# Mutating a nanobody against a DUF4258 protein

The target is a DUF4258 domain-containing protein from Pseudomonadota.

Target sequence: MKLGIVSSHARMSMKRRGIPPLALETLFAYGRIEHAPHGSRVVYFSRVGKAALSKLHPPKQIDRWADMYAVLDPQNEVITVGYRTNRIRRH

Starting nanobody, numbered sequentially rather than by an antibody scheme: QVQLVESGGGLVQPGGSLRLSCAASGIDIILAVAGWYRQAPGKQRELVARSSSILGTSYADSVKGRFTISRDNDKSTVYLQMNSLKPEDTAVYYCNIKSAPGPGGEPSDSWGQGTQVTVSS

This is the structural model for those sequences.
């Protein structure tokens, strides 16, 4: 697997959590980006993004991904990937 | 808002080459999923080539080895190099870019107007 903009640390976390590269790609295609401190950014599924996901099959897979998030550094490298138990604060 | 403008289409003889460009404005393509689709008269639109920062590139079987998708993130432009063109490649080619964020911070799924490619002797 070749992930050009995903750090080694984030790739290890994805393997440990069972997050396939397709899930992360889906997050960048349908997610919402918000700014975070120090020039970082957080990507997560908003209500609109989750609605778009509901049109993709299989539905069970969508439930797994709905709470996924990623953190990007200022150079657009993905440094963290995970699942949240609480939603990221919206602007 | 987001605007995609395809260019580079035209009439070419079999065996010839064309390079399509998709200039994107209003959107950062570095994290985007970009694709080239084509639609011939009377047929469904089909995916030709796909580029993702996460999954890399993939191609329809009918164009593998002949077409190459690429991008220039600094110019927000996606390209399709088409070599060894065949009459079967005749179609309107559309650029598609899916990216977060789109306008207003929500995801965007944008399409260009299309560029005609005609391969005929």
């Amino acid at each position: 697997m070749k992930l050009g903009i995903v750090s080694s640390h984030a790739r290890m976390s994805m393997k440990r959590r069972g997050i396939p590269p397709l899930a992360l790609e889906t997050l960048f295609a349908y997610g919402r980006i918000e700014h975070a401190p120090h020039g970082s950014r957080v990507v997560y599924f908003s209500r609109v993004g989750k609605a778009a996901l509901s049109k993709l099959h299989p539905p069970k897979q969508i439930d797994r991904w709905a709470d996924m998030y990623a953190v990007l550094d200022p150079q657009n490298e993905v440094i963290t990937v995970g699942y949240r138990t609480n939603r990221i604060r919206r602007h | 808002q987001v605007q995609l403008v395809e260019s580079g289409g035209g009439l070419v003889q079999p065996g010839g080459s064309l390079r399509l460009s998709c200039a994107a404005s209003g959107i950062d393509i570095i994290l985007a999923v970009a694709g080239w689709y084509r639609q011939a008269p009377g047929k469904q639109r089909e995916l030709v080539a796909r580029s993702s920062s996460i999954l890399g590139t993939s191609y329809a079987d009918s164009v593998k080895g002949r077409f190459t998708i690429s991008r220039d993130n600094d110019k927000s432009t996606v390209y399709l190099q088409m070599n060894s063109l065949k009459p079967e490649d005749t179609a309107v080619y559309y650029c598609n870019i899916k990216s977060a964020p789109g306008p207003g911070g929500e995801p965007s799924d944008s399409w260009g107007q299309g560029t005609q490619v005609t391969v005929s002797s």

All structures and binding effects here are model predictions, and experiments might show something different.

## Mutant 1

Q: What does K to R at position 98, in the binder's CDR3 loop, do?

A: The mutation is predicted to be harmful. In the parent sequence, K98 rests against target A29, but with arginine the binder cannot be placed reliably. Both side chains are positive, so arginine's broader tip may be the difficulty.

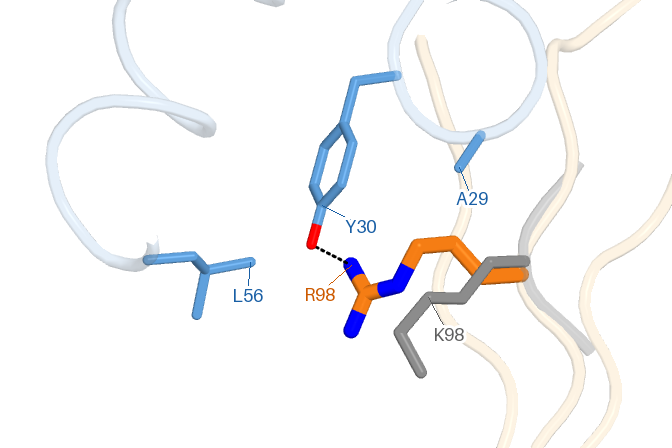
K to R at position 98, with the old side chain gray, the new one orange, and target A29, Y30 and L56 blue. Each close-up shows one of several predicted models, with close polar atoms joined by dashes; a bond that most other predictions lack is treated as absent in the text.

## Mutant 2

Q: How does P to T at position 107, also in CDR3, fare?

A: It ranks lower than the parent sequence. Binder P107 lies against target Y30, whereas the mutant's position on the target is uncertain. Proline stiffens a loop and pairs well with aromatic rings, and threonine may give up both advantages.

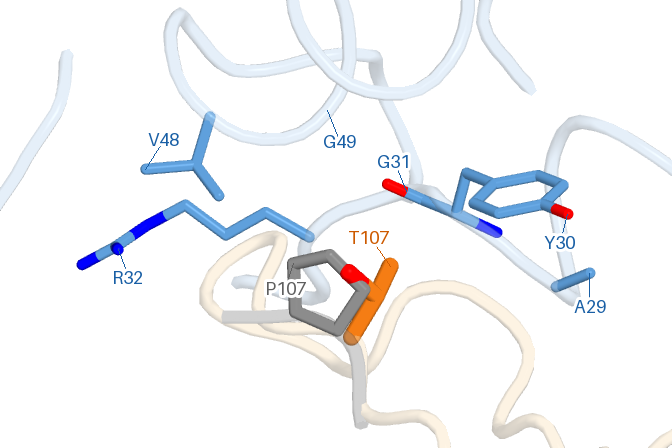
P to T at position 107, overlaid on the parent structure near target Y30, G31 and V48.

## Mutant 3

Q: What happens when CDR3 takes G to F at position 102 and E to R at position 106?

A: The pair is predicted to be deleterious. Binder G102 has no lasting contact, but E106 sits against target R32 and V48, forming a salt bridge with R32 and a hydrogen bond to S46. The mutant has no dependable binding geometry, and this comparison cannot separate the two mutations.

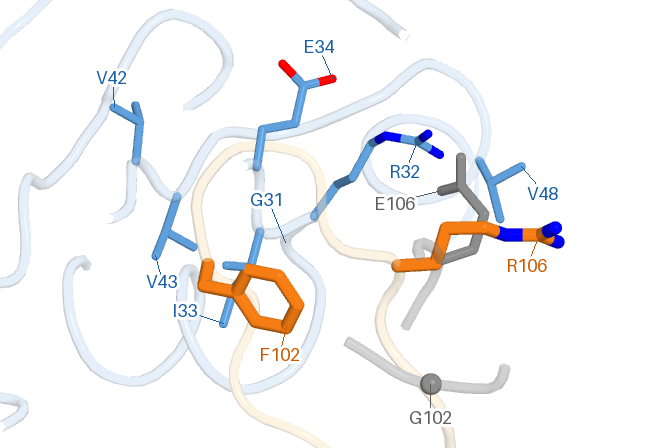
G to F at position 102 and E to R at position 106, overlaid on the parent structure near target R32, I33 and V48.

## Mutant 4

Q: What about K to M at binder position 98?

A: This is a poorer predicted binder. Methionine could in principle mimic lysine's hydrocarbon stem against target A29, yet no clear complex emerges. Since arginine also ranks lower, the site may favor lysine's combination of a slender chain and a charged tip.

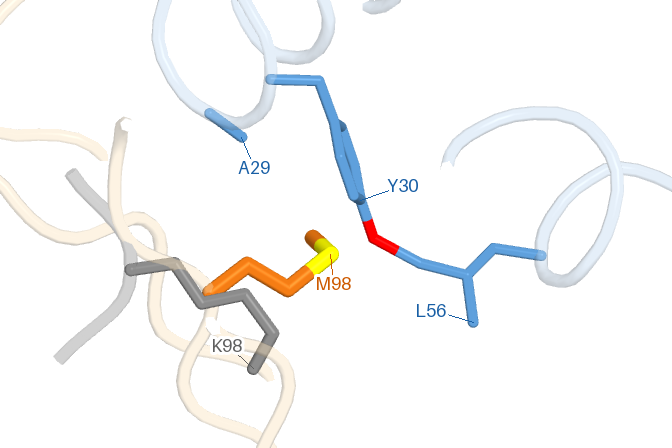
K to M at position 98, beside target A29, Y30 and L56.

## Mutant 5

Q: What does E to R at binder position 106 do on its own?

A: It ranks lower, even with G102 intact. The mutation replaces the salt-bridge partner of target R32 with another positive charge. Repulsion is a plausible cause, although the mutant's placement is too uncertain to show it.

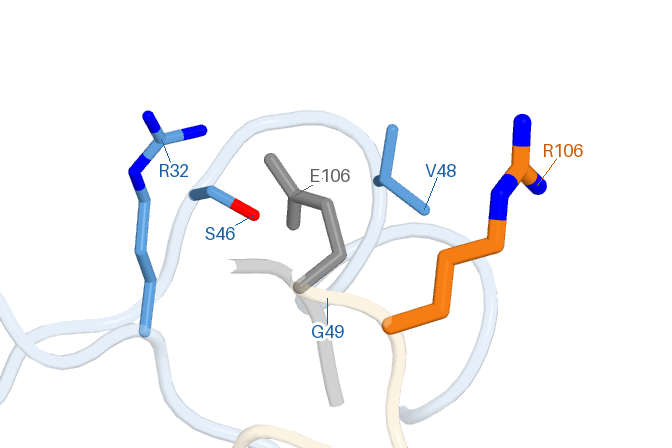
E to R at position 106, with target R32, S46 and V48.

## Mutant 6

Q: How does the binder's CDR2 loop respond to L to F at position 55?

A: The change is predicted to be harmful. Binder L55 fits against P21, L22 and E25 on a target helix, and the phenylalanine version has no well-defined contacts. A large, flat ring may suit this surface less well than leucine's branched tip.

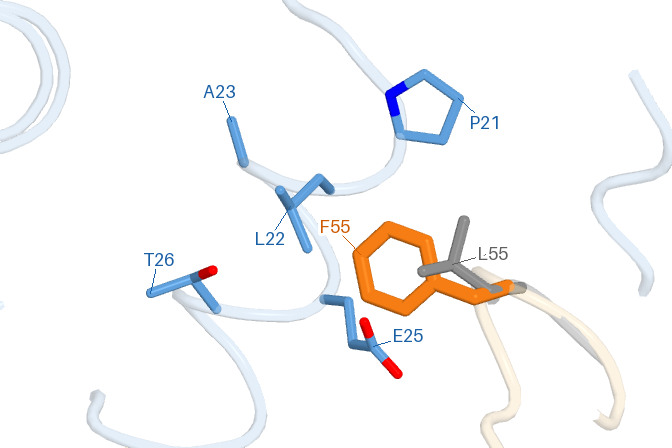
L to F at position 55, overlaid on the parent structure near target P21, L22 and E25.

## Mutant 7

Q: And L to K at position 55?

A: Lysine makes a poorer predicted binder. Its charge might seem a match for target E25, but no trustworthy arrangement supports that pairing. Leucine's nonpolar contact with target P21 and L22 probably matters more.

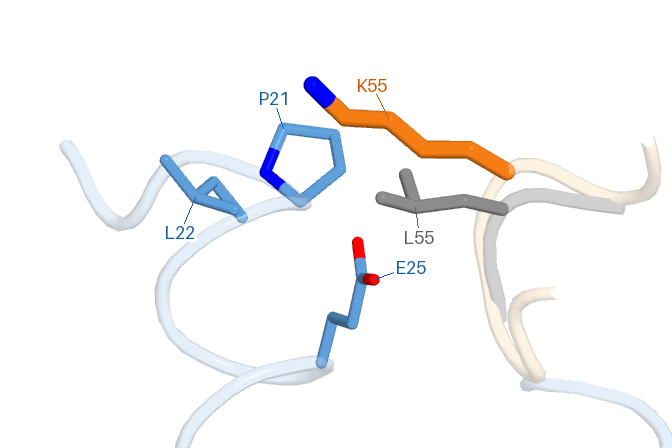
L to K at position 55, beside target P21, L22 and E25.

## Mutant 8

Q: What comes of I to S at position 30, in CDR1, with G to P at position 56, in CDR2?

A: The pair is predicted to be beneficial, and both mutations join the parent sequence. Binder I30 leans on target N76, which the smaller S30 only grazes. Binder G56 has no regular partner, and P56 just brushes target M1 and K2.

Their neighbors change more. Binder S52 and I54 gain backbone hydrogen bonds with target K2, and binder P103 meets target I33, while binder S53 loses its packing against target I5. Proline may steady CDR2, or serine may better suit the polar asparagine, but neither mutation is tested alone.

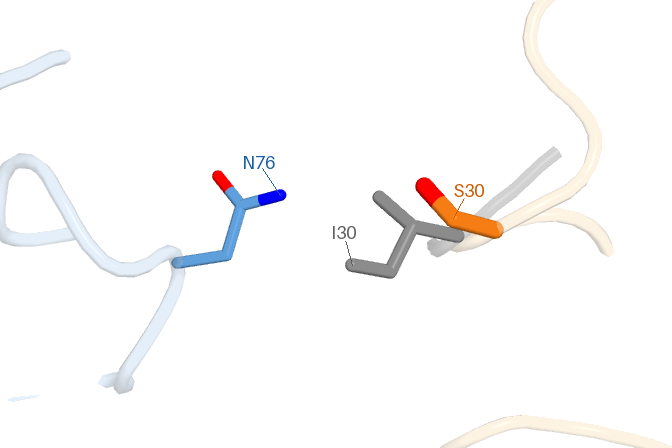
I to S at position 30, next to target N76.

## Mutant 9

Q: What is the effect of K to I at position 98 plus A to I at position 100?

A: Together they are predicted to be strongly deleterious. In the parent sequence, K98 now touches target A29 and Y30. Binder A100 nestles against target F28 and I33, with a backbone hydrogen bond to F28. The mutant's binding mode is unresolved, but branched side chains could crowd this close approach.

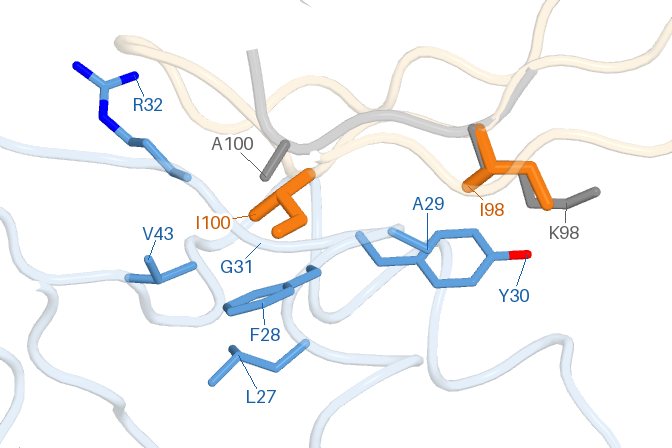
K to I at position 98 and A to I at position 100, overlaid on the parent structure near target F28, A29 and Y30.

## Mutant 10

Q: How do I to Y at position 54 and L to R at position 55 play out?

A: The mutant ranks far lower. Binder I54 covers target P21, L24, E25 and F28, and L55 extends that patch to target L22. An aromatic ring and a long, charged chain may disrupt this compact fit, though the new contacts cannot be read reliably.

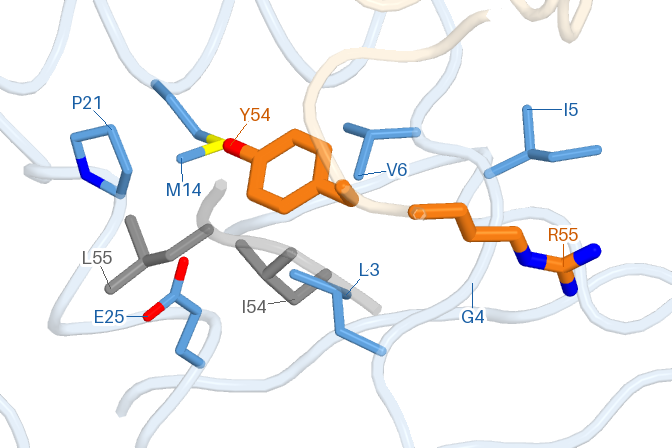
I to Y at position 54 and L to R at position 55, with target I5, V6, P21 and E25.

## Mutant 11

Q: What if L to M at position 55 accompanies P to L at position 103?

A: The combination is predicted to be harmful. It alters both binder L55, on the target helix, and binder P103, against target I33 and H35, leaving the docking uncertain. Both replacements are nonpolar, so shape or added flexibility at either site may be responsible.

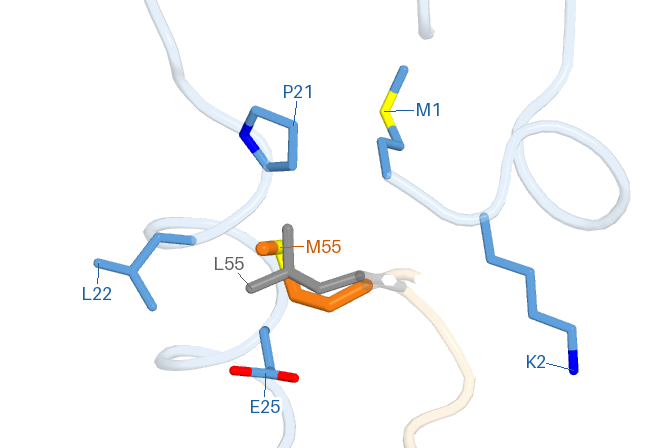
L to M at position 55, near target P21, L22 and E25.

## Mutant 12

Q: Where do L to Q at position 55 and A to L at position 100 leave the design?

A: It becomes a much poorer predicted binder, with no convincing fit to the target. Glutamine would bring a polar group to target P21 and L22, while leucine may be too large for alanine's place beside target F28. Either could account for the drop.

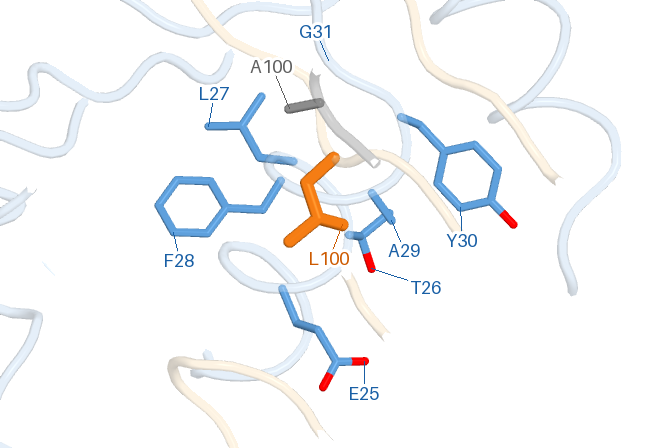
A to L at position 100, overlaid on the parent structure near target F28, A29 and G31.

## Mutant 13

Q: How does L to V at binder position 55 compare with the parent sequence?

A: It ranks much lower, and its contacts are unclear. Valine is hydrophobic too, but it is shorter and branches nearer the backbone, so it may not span target P21, L22 and E25. Alongside the phenylalanine result, this suggests that hydrophobicity alone is not enough.

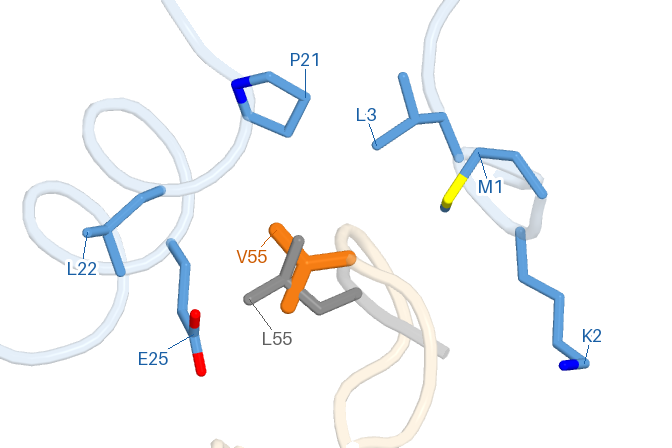
L to V at position 55, with target K2, P21, L22 and E25.

## Mutant 14

Q: What follows from K to R at position 98 together with P to F at position 103?

A: This pair is predicted to be very harmful. The contacts of binder K98 with target A29 and Y30, and of binder P103 with target I33 and H35, give way to an ill-defined complex. The arginine already ranks lower in the starting sequence, but phenylalanine's share is unknown.

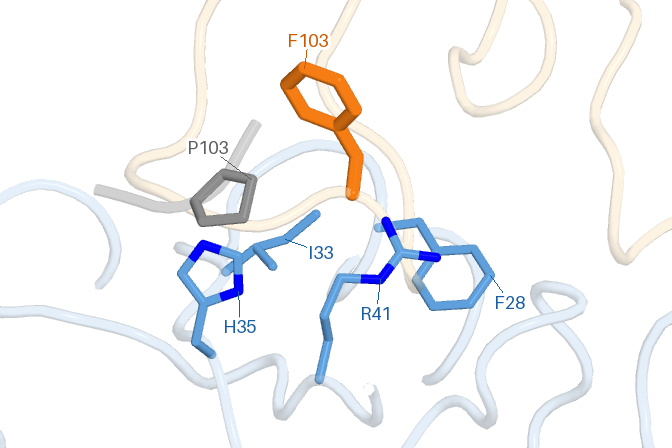
P to F at position 103, overlaid on the parent structure near target F28, I33, H35 and R41.

## Mutant 15

Q: What do S to R at position 52 and L to Y at position 55 do?

A: They give a far poorer predicted binder. The small binder S52 hydrogen-bonds to target E25 and has a backbone hydrogen bond with target K2, while L55 also touches E25. Two bulkier residues may overcrowd this spot, although there is no reliable structure to confirm it.

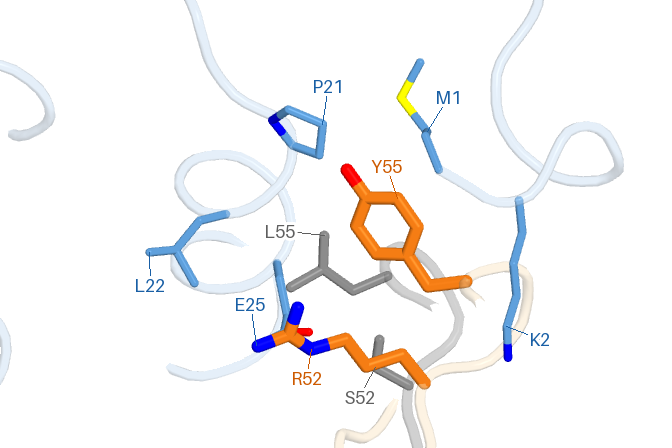
S to R at position 52 and L to Y at position 55, overlaid on the parent structure near target K2, P21, L22 and E25.

## Mutant 16

Q: How does S to W at position 53, in CDR2, turn out?

A: It is predicted to be helpful, and W53 enters the parent sequence. Serine only skims target K2, I5 and F28, whereas tryptophan spreads across target I5, V6, L24, E25 and F28. Its broad ring probably covers a largely nonpolar surface that serine leaves open.

Nearby, binder L31 picks up contact with target L72. Binder I54 loses its contact with target F28 and its backbone bond to K2, and binder S52 no longer presses against target E25. The ring's coverage appears to outweigh these losses.

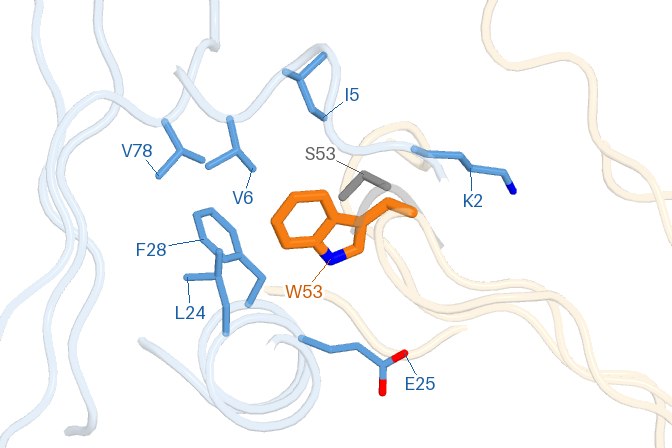
S to W at position 53, among target I5, V6, L24, E25 and F28.

## Mutant 17

Q: What does P to G at position 101, in CDR3, do?

A: The mutant ranks far higher and becomes the parent sequence. Binder P101 has no persistent contact, but G101 forms a backbone-to-backbone hydrogen bond with target G31. Unlike proline, glycine has an amide hydrogen and can adopt many backbone angles, either of which may allow the bond.

Binder A100 also gains contact with target F28, and D28 and S30 in CDR1 now hydrogen-bond to target N76. Binder P103 leaves target I33, H35 and R41, suggesting that the loop settles differently.

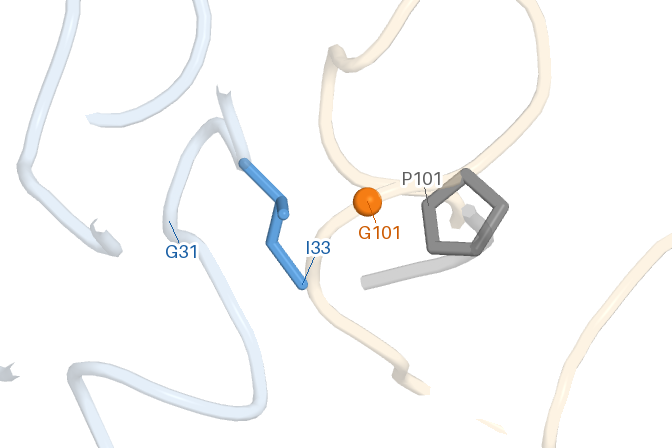
P to G at position 101, with target G31 and I33.

## The resulting design

The best design carries I to S at position 30, S to W at position 53, G to P at position 56 and P to G at position 101. It is a far better predicted binder than the starting nanobody, and its interface is modelled with confidence.

Final sequence: QVQLVESGGGLVQPGGSLRLSCAASGIDISLAVAGWYRQAPGKQRELVARSSWILPTSYADSVKGRFTISRDNDKSTVYLQMNSLKPEDTAVYYCNIKSAGGPGGEPSDSWGQGTQVTVSS

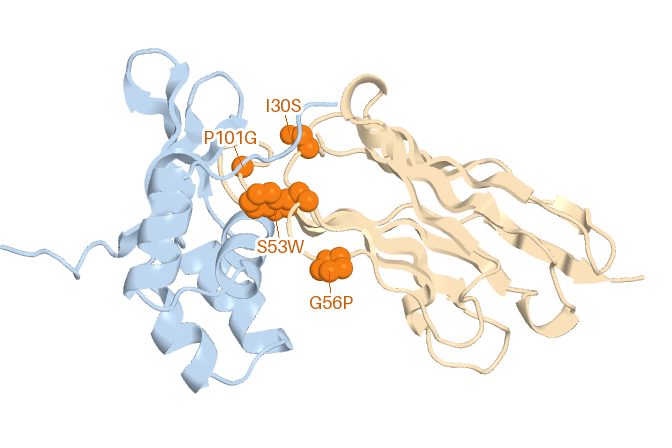
The whole final complex, with the target pale blue, the binder pale orange, and side chains that differ from the start as orange spheres.

## What this target wants from a binder

The predictions favor closely fitted hydrophobic side chains along the target's helical surface from P21 to F28. A large aromatic at binder position 53 covers target V6, L24 and F28, with the aliphatic L31, V33, I54 and L55 of the binder completing the patch. Target E25 is met by a salt bridge from binder R50 and a hydrogen bond from binder S52. In CDR1, the small polar D28 and S30 pair with target N76.

In CDR3, the predictions favor small residues that let the backbone approach. Binder A100, G101, G104 and G105 make backbone hydrogen bonds with target F28, G31, R32 and I33, respectively. They also favor an acidic residue at binder position 106 opposite target R32, lysine at 98 beside target A29 and Y30, and proline at 107 against target Y30.

The clearest changes to avoid are reversing the charge of binder E106 and replacing K98, P107 or L55, where even similar residues such as arginine for lysine or valine for leucine rank lower. Extra bulk at binder positions 52, 54, 100 and 103 also looks unfavorable in the predictions, though that evidence comes only from double mutants.